# A nanobody against a DUF6697 domain: eighteen mutants and what they suggest

The target is a DUF6697 domain-containing protein from bacteria, and the sequence used here may be only one domain of it.

Target sequence: MFDKTKSYARKEIQELVGGEIQTYLPQKNKRILAGCFNRELNPDCPSQVQAGNAGKVTTKAELLISQPDNVFPVFIKPNESSRLYKYIGQYSCLGGTNEQSVLDQAESKSGRYGELSYVFDLQEVE

The binder is a nanobody of 114 residues, numbered straight along the chain rather than by an antibody scheme.

Starting design: QVQLQESGGGLVQAGGSLRLSCAASGSVHSNGVRGWYRQAPGKQREFVAISLRDIEGDAGSVKGRFTISRDNAKNTVYLQMNSLEPEDTAVYYCNVYQNLVHYWGQGTQVTVSA

A model of the two together, with the target as the first chain:
């Protein structure tokens, strides 16, 4: 079980949950195993996540949005240069969208203009 | 505003099939997220199936037996339910996720007799 007072290296997260190590949404057998987010890129995480528009990033967002019954651990690092994530809790995806009006609002908060494919919302599961 | 109308529910014997339909009206986005959920008496509403663009997902409890599909020209989503079992008895609800909000239909009853 994960500890909210502990910091985790990305490879430690991979050893504990499995899946890929070079992605914000590691998966195995098309099931998302964790969320590993960067606060600098995602000022509203964990409650809202802005997926970039690279092909693999987009595919991961779509996979997660398609699994509303999936409950997974969320880890957040403060910025790109940090090697350490804090465990935030267990979450499920409420939904996500690529509607341009939603993307425009999200990117104005992060400065990631023209760089988003999806916005998805997460809810903590008690 | 999005409005959803389910149809196609009814009584069927175990092993049988049903096809549910959900017509969407109002300000509905054709490429949005569509889903099916169900609620059995005394239980919480649970996920059944979802369609996002060309990606489909389903709950483990219905794995391989139910297929979601959509006709964007008619703003309609379908649920083909095969190999029905008594535990599939529930009210089935259509869902649209749009503008960061879930919209729900009124539900259609499916009853599977032994």
């Amino acid at each position: 079980m994960f500890d909210k007072t502990k910091s985790y290296a990305r490879k430690e997260i991979q050893e504990l949950v499995g899946g890929e190590i070079q992605t914000y949404l590691p998966q195995k057998n098309k099931r998302i195993l964790a969320g590993c987010f960067n606060r600098e890129l995602n000022p509203d995480c964990p409650s809202q996540v802005q997926a970039g528009n690279a092909g693999k990033v987009t595919t991961k967002a779509e996979l997660l949005i398609s699994q509303p019954d999936n409950v997974f651990p969320v880890f957040i690092k403060p910025n790109e240069s940090s090697r350490l994530y804090k465990y935030i809790g267990q979450y499920s995806c409420l939904g996500g969208t690529n509607e341009q009006s939603v993307l425009d609002q999200a990117e104005s908060k992060s400065g990631r203009y023209g760089e988003l494919s999806y916005v998805f919302d997460l809810q903590e599961v008690e | 505003q999005v409005q959803l109308q389910e149809s196609g529910g009814g009584l069927v014997q175990a092993g049988g099939s049903l096809r549910l339909s959900c017509a969407a009206s109002g300000s509905v986005h054709s490429n949005g997220v569509r889903g099916w959920y169900r609620q059995a008496p005394g239980k919480q509403r649970e996920f059944v199936a979802i369609s996002l663009r060309d990606i489909e997902g389903d709950a483990g409890s219905v794995k391989g037996r139910f297929t979601i599909s959509r006709d964007n020209a008619k703003n309609t989503v379908y649920l083909q339910m095969n190999s029905l079992e008594p535990e599939d008895t529930a009210v089935y609800y259509c869902n649209v996720y749009q503008n960061l909000v879930h919209y729900w239909g009124q539900g259609t009853q499916v009853t599977v007799s032994a």

Every structure and every outcome below was computed, not measured, and experiments could rank these mutants differently.

In the starting model, the nanobody sat across two neighboring patches of the target. CDR2 covered the helical patch: I50 lay against the target's S66 and P68, L52 against E62 and I65, and I55 against E62, while R53 formed a salt bridge with E62. F47, from the framework, rested on the target's P68 and D69. CDR3 covered the strand patch. There Y97 lay over G95 and G96 and hydrogen-bonded to D121, the backbone of N99 hydrogen-bonded to E99, L100 met V102, and the side chain of H102 hydrogen-bonded to the backbone of L94. H29, from CDR1, touched E99. The site is therefore mixed, with small apolar surfaces bordered by acidic residues and exposed strand backbone.

Each mutant was built on the running best, which at first was the starting design.

1. The first mutant carried I50V/R53N, both in CDR2. It was predicted to bind far worse, so the running best did not change. V50 still touched the target's S66 but no longer reached P68. N53 gave up the salt bridge with E62 and hydrogen-bonded to Y118 instead, and the binder's N31 gained a hydrogen bond to N98. The shorter valine probably buried less apolar surface, though the two mutations cannot be separated.

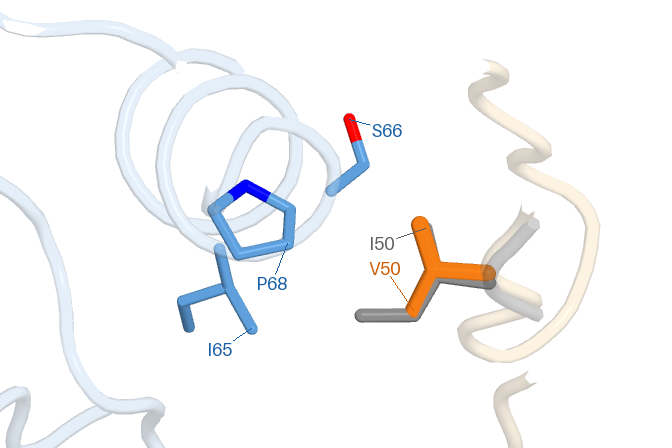
Close-up of I50V beside the target's I65, S66 and P68, with the old side chain in gray, the new one in orange and the target's residues in blue. Here and below, any dashes link polar atoms that lie close in one sampled model; some don't hold up in repeat predictions, and the text doesn't count them.

2. Next came L52F/R53N, again in CDR2. This complex was predicted to be strongly destabilized, and the running best stood. F52 kept its contacts with the target's E62 and I65 and added Y118. N53 exchanged the salt bridge with E62 for a hydrogen bond to Y118, while H29 lost its contact with E99. An extra aromatic contact did not bring a better prediction; the bulk of phenylalanine may have fitted poorly here.

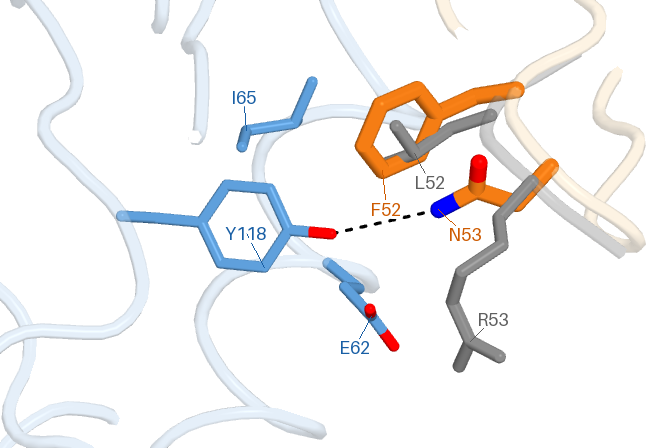
Close-up of L52F and R53N with the target's E62, I65 and Y118.

3. L52F returned, this time with a CDR3 mutation, as L52F/Y97S. The mutant was predicted to bind worse, and the running best was kept. F52 again touched E62, I65 and Y118 of the target. S97 lost both the contact with G95 and G96 and the hydrogen bond to D121. Elsewhere L100 moved from V102 to G96, and the backbone hydrogen bond from N99 to E99 disappeared. Serine is probably too small to cover the strand as tyrosine had, but L52F may share the blame.

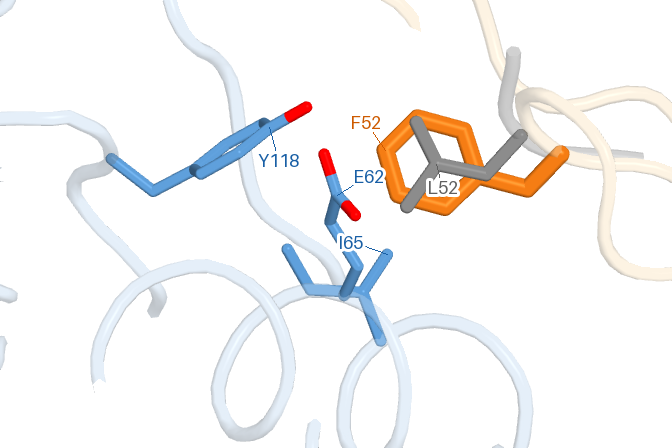
Close-up of L52F with the target's E62, I65 and Y118.

4. The fourth mutant was G57L/Y97L, pairing a change at the edge of CDR2 with one in CDR3. It was predicted to bind far worse and was not carried forward. In the running best, G57 only grazed the target's S66, while Y97 covered G95 and G96 and hydrogen-bonded to D121. The model did not place the mutant reliably, so its new contacts cannot be read. One plausible factor is that leucine at 97 offers no polar group to a strand edge rich in backbone.

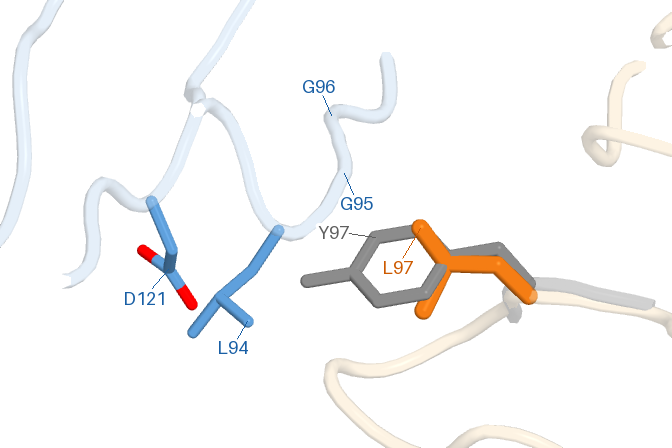
Close-up of Y97L, laid onto the earlier design's pose, with the target's L94, G95, G96 and D121.

5. A59K/Y97P followed. The prediction was again far worse, leaving the running best in place. A59 had made only a light contact with the target's D69, where a lysine might have been expected to find an opposite charge. No trustworthy placement emerged to show whether it did. Proline at 97 is rigid and lacks tyrosine's hydroxyl, which may have disturbed CDR3, but the pair leaves the cause open.

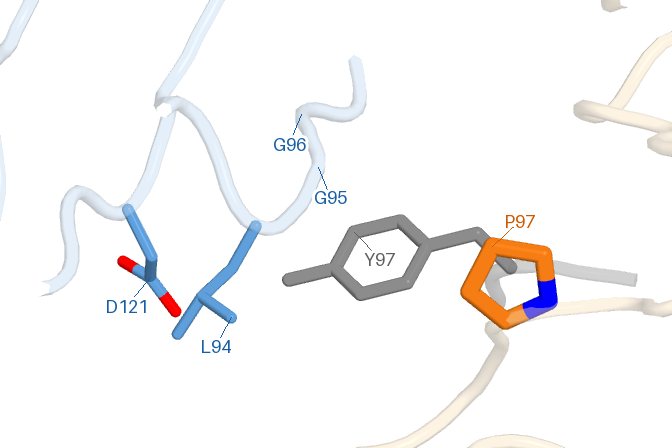
Close-up of Y97P, laid onto the earlier design's pose, with the target's L94, G95, G96 and D121.

6. H29R/Y97Q joined a CDR1 mutation to another change at 97. It was predicted to bind about as well as the running best, which was retained. R29 kept touching the target's E99 and added a salt bridge with it. Q97 lost the hydrogen bond to D121 and made only light contact with L94, G95 and G96, while L100 gained contacts with G96 and T97. The new charge pair may have offset losses elsewhere, but the net effect was flat.

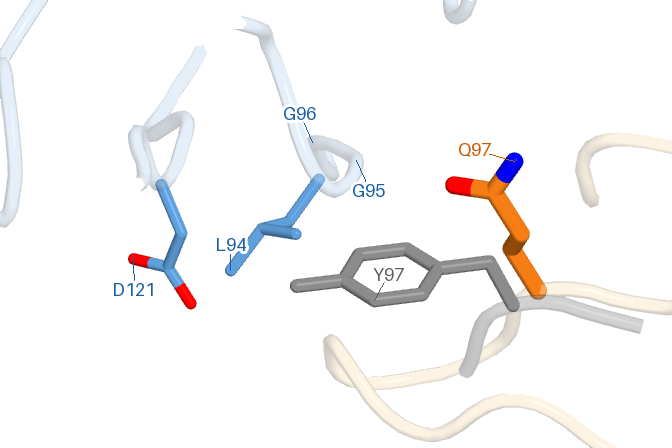
Close-up of Y97Q with the target's L94, G95, G96 and D121.

7. Y97Q was then tried with a different partner, as R34M/Y97Q. This mutant was predicted to bind better and became the running best, so M34 and Q97 were carried forward. Residue 34 touched the target neither before nor after. Q97 again lay lightly along L94, G95 and G96. N31 gained a hydrogen bond to the target's N98, N99 a contact with E99, and L100 a contact with G96. The contacts do not show which mutation mattered; an indirect effect of M34 within the binder is possible.

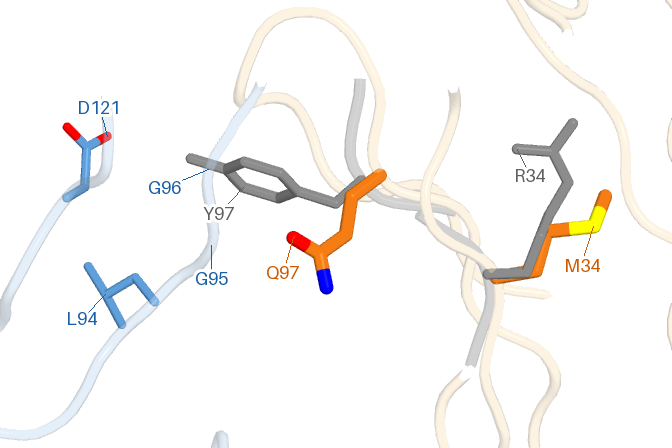
Close-up of Y97Q and R34M with the target's L94, G95, G96 and D121.

8. I50G/G57Q changed two CDR2 positions. It was predicted to bind far worse, and the running best held. G50 lost the contacts isoleucine had made with the target's S66 and P68. Q57 gained contact with S66 and a hydrogen bond to Q67, but H29 let go of E99 and L100 let go of V102. Removing the whole side chain at 50 probably left an apolar gap that the new polar contacts did not repay.

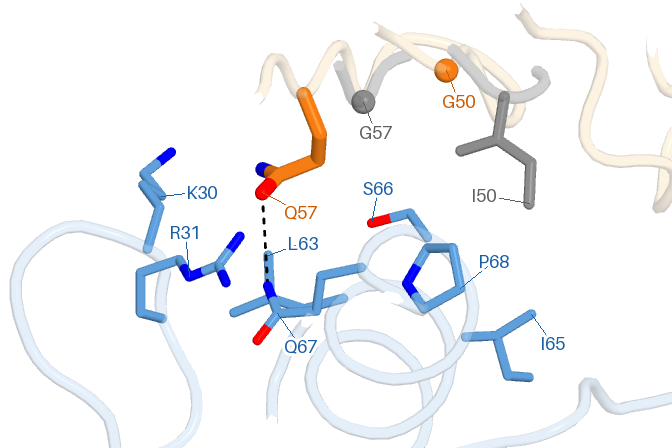
Close-up of G57Q and I50G with the target's K30, R31, L63, I65, S66, Q67 and P68.

9. The ninth mutant was L52I/N99A, one mutation in CDR2 and one in CDR3. It was predicted to bind better and replaced the running best, carrying I52 and A99 forward. I52 kept the contacts with the target's E62 and I65 and added Y118. A99 lost V102 but still touched E99, and its backbone hydrogen-bonded to T97. V33 also met I65, and the side chain of Q97 hydrogen-bonded to the backbone of G96. Isoleucine is about leucine's size and equally apolar, which may be why it suited this patch; the share due to N99A is unknown.

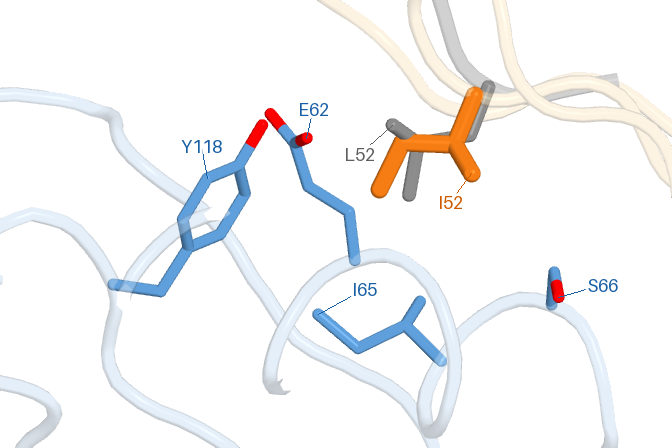
Close-up of L52I with the target's E62, I65, S66 and Y118.

10. I50F/I52F placed two aromatic rings in CDR2. The complex was predicted to be far less stable, and the running best remained. The isoleucines had covered S66 and P68 from position 50, and E62, I65 and Y118 from position 52. The mutant's own placement was too uncertain to interpret. Two larger side chains side by side were probably too bulky for this surface.

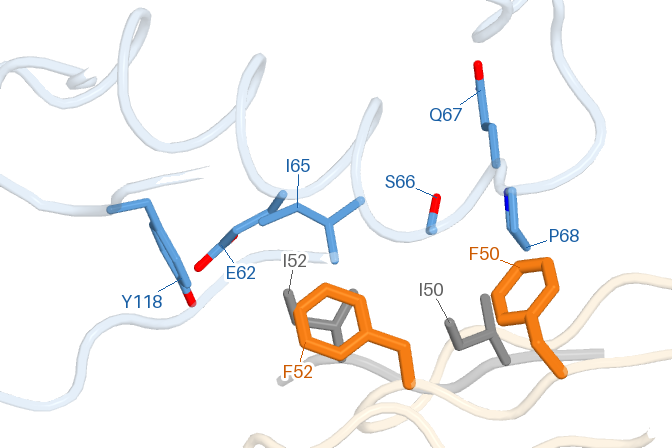
Close-up of I52F and I50F with the target's E62, I65, S66, Q67, P68 and Y118.

11. S30R/H102Q paired CDR1 with the far end of CDR3. It was predicted to bind far worse and was set aside. Residue 30 met nothing on the target in either form. Q102 lost the side-chain hydrogen bond that H102 had made to the backbone of the target's L94, keeping only a slight contact, and N31 lost its hydrogen bond to N98. Those two lost polar links are a likely part of the cost, though S30R was not tested alone.

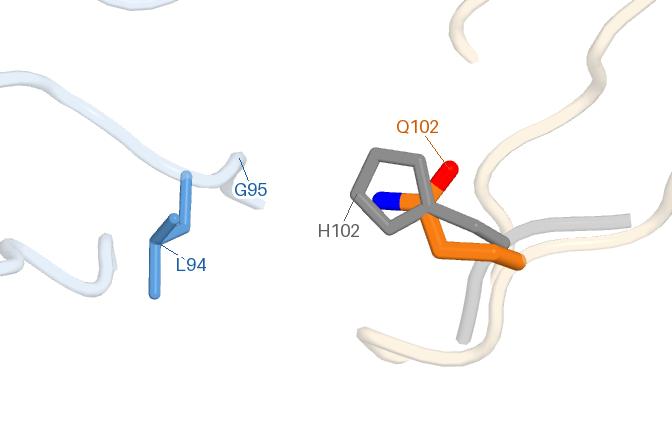
Close-up of H102Q with the target's L94 and G95.

12. I50L/I52A went back to the two CDR2 isoleucines. This mutant, too, was predicted to bind far worse, with no change to the running best. Again there was no dependable placement, so only the old contacts are known: S66 and P68 for I50, and E62, I65 and Y118 for I52. Alanine at 52 would offer much less apolar surface to the target, a reasonable partial explanation. Leucine at 50 is a milder change whose effect is hidden by its partner.

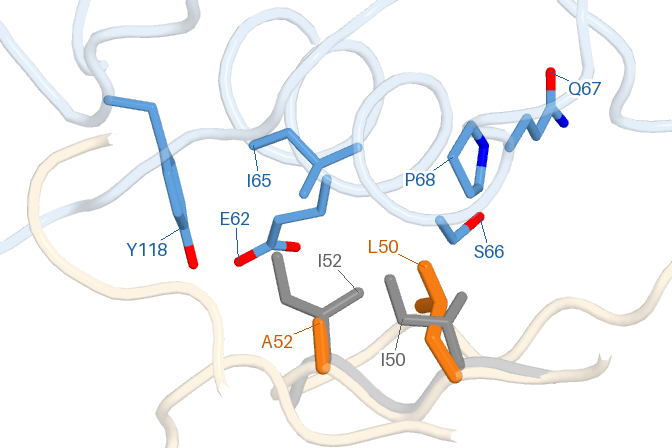
Close-up of I50L and I52A, laid onto the earlier design's pose, with the target's E62, I65, S66, Q67, P68 and Y118.

13. In G57K/L100Y, K57 was in CDR2 and Y100 in CDR3. The prediction was far worse, and the running best stayed. K57 touched the target's S66. L100 had lain against G96, T97, V102 and D121; Y100 kept V102 and D121, added V119 and hydrogen-bonded to Q48, but left G96 and T97. V33 also lost I65, and the backbone of A99 lost its hydrogen bond to T97. The larger, more polar tyrosine may have displaced its neighbors.

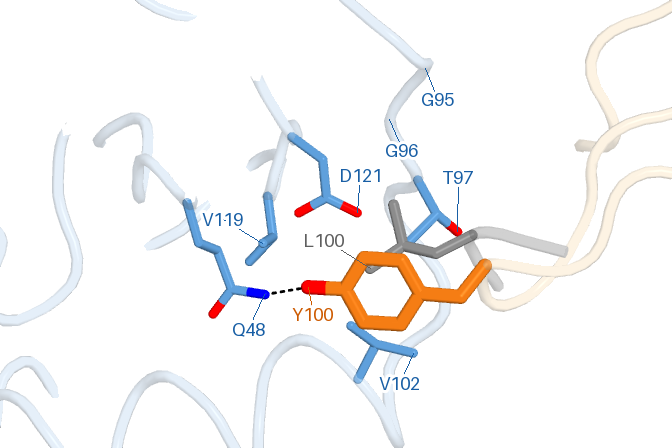
Close-up of L100Y with the target's Q48, G95, G96, T97, V102, V119 and D121.

14. I55L/Q98R came next, in CDR2 and CDR3. It was predicted to bind about as well as the running best, which was kept. L55 touched L63 and S66 as well as E62 on the target, and R98 formed a salt bridge with E99. Against that, N31 lost its hydrogen bond to N98, and the backbone of A99 switched its hydrogen bond from T97 to E99. Gains and losses seem to have roughly canceled.

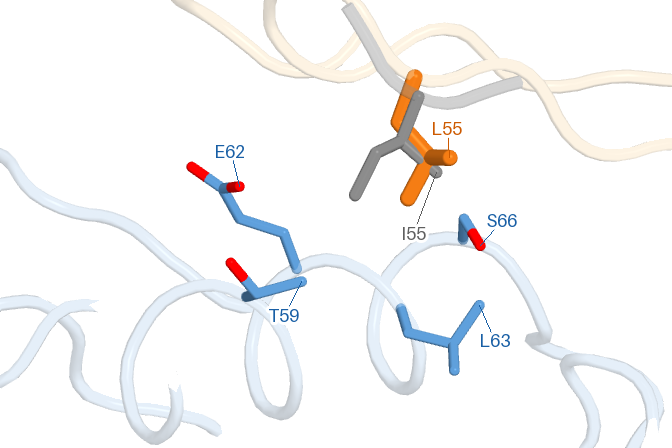
Close-up of I55L with the target's T59, E62, L63 and S66.

15. Q97S/Q98N shortened two neighboring CDR3 side chains. The mutant was predicted to bind far worse, and the running best was unchanged. S97 lost the hydrogen bond that Q97 had made to the backbone of the target's G96, and N98 lost the slight contact with E99. Hydrogen bonds from H29 to E99, from N31 to N98 and from the backbone of A99 to T97 went as well. The shorter polar side chains probably could not reach the strand.

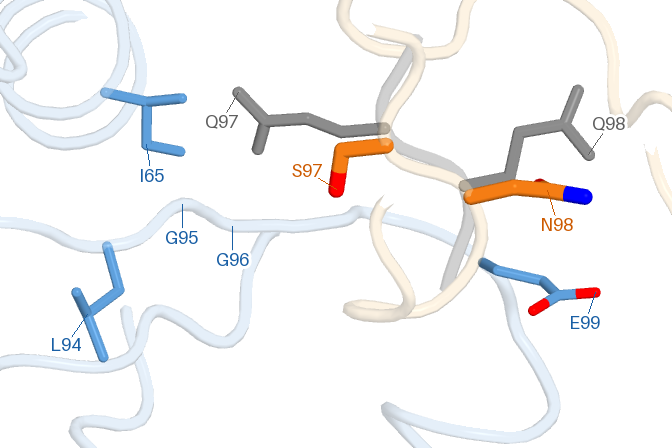
Close-up of Q97S and Q98N with the target's I65, L94, G95, G96 and E99.

16. Q97V/L100V put valine at two CDR3 positions. It was predicted to destabilize the complex strongly, and the running best was retained. Q97 had hydrogen-bonded to the backbone of G96, and L100 had touched G96, T97, V102 and D121. The mutant could not be placed with any assurance. Valine cannot make a side-chain hydrogen bond at 97 and is smaller than leucine at 100, so either change could have contributed.

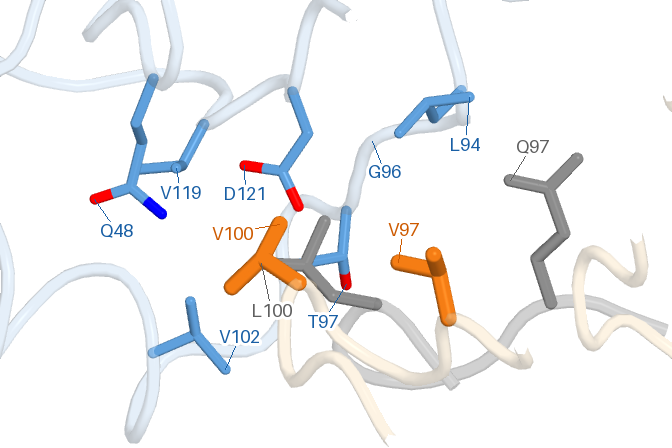
Close-up of L100V and Q97V with the target's Q48, L94, G96, T97, V102, V119 and D121.

17. R53G/A99G introduced a glycine into each of CDR2 and CDR3. The prediction was far worse, so the running best carried on. R53 had held a salt bridge with the target's E62, while A99 had touched E99 and hydrogen-bonded to T97 through its backbone. With the mutant's position unresolved, the old contacts are the only guide. Two glycines may have made both loops too flexible.

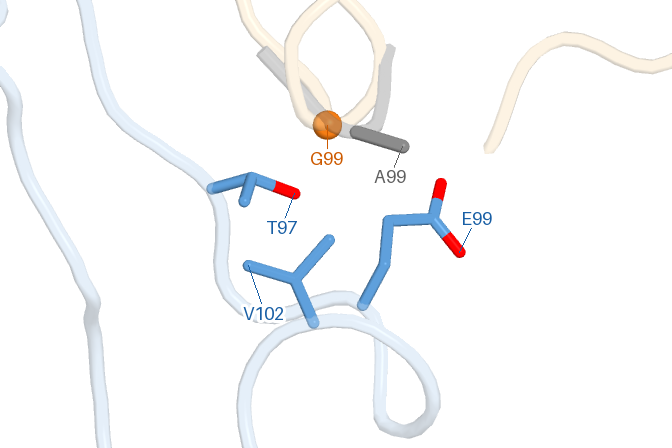
Close-up of A99G, laid onto the earlier design's pose, with the target's T97, E99 and V102.

18. R53S/D58Y changed two CDR2 positions. The mutant was predicted to bind better and became the running best, with S53 and Y58 kept. S53 gave up the salt bridge with E62 and only brushed the target's E62 and Y118. Residue 58 had no lasting contact in either form, and V33 lost I65. The listed contacts thus became fewer, and they do not explain the better prediction.

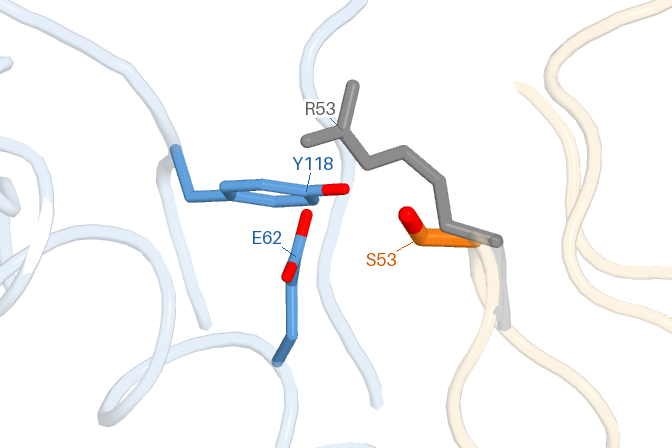
Close-up of R53S with the target's E62 and Y118.

The overall best was this last mutant, which carries R34M, L52I, R53S, D58Y, Y97Q and N99A relative to the start. It is predicted to bind far better than the starting design, and its interface was modelled with confidence.

Final design: QVQLQESGGGLVQAGGSLRLSCAASGSVHSNGVMGWYRQAPGKQREFVAISISDIEGYAGSVKGRFTISRDNAKNTVYLQMNSLEPEDTAVYYCNVQQALVHYWGQGTQVTVSA

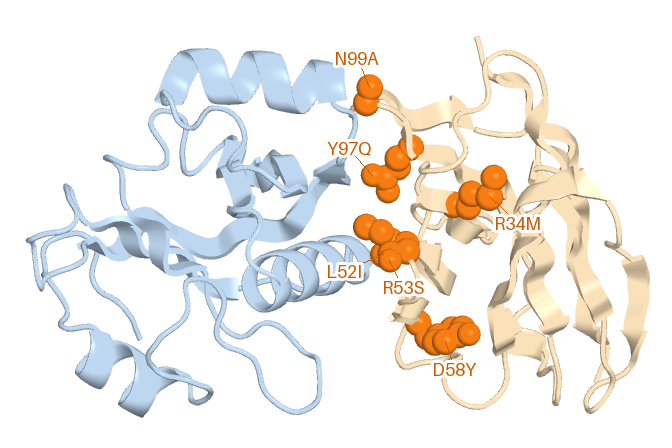
The whole final complex, with the target in pale blue, the binder in pale orange and the side chains that differ from the start as orange spheres.

What this target seems to want is a compact apolar CDR2 beside a CDR3 that can follow a strand. For the helical patch, the predictions favor isoleucine at 50 and 52. Valine, glycine, phenylalanine and leucine at 50 all appeared in far worse mutants, and at 52 phenylalanine lost in three pairings and alanine in one. None of these was tested alone. I55 also lies on E62, and leucine there looked tolerable.

For the strand patch, the predictions favor leucine at 100, against G96, T97, V102 and D121, and histidine at 102, bonded to the backbone of L94. At 97, glutamine was the only replacement that held its ground, while serine, leucine, proline and valine all appeared in losing mutants. A small alanine at 99 was accepted, but glycine there came with a far worse prediction. H29 and N31 add polar contacts with E99 and N98.

Charge deserves caution. Arginine at 29 or 98 gained a salt bridge with E99 without a net predicted benefit, and the salt bridge from R53 to E62 proved dispensable when S53 came with Y58. Asparagine and glycine at 53 fared badly in other company, so serine is not a general license to change that position. D54 sits near E62 with the same charge, a possible weak point that no mutant tested. Finally, the predictions favor leaving G57 alone, since leucine, glutamine and lysine there all came with far worse outcomes. They also advise against judging a mutation by its number of new contacts: several losing mutants gained some, and the final step lost some.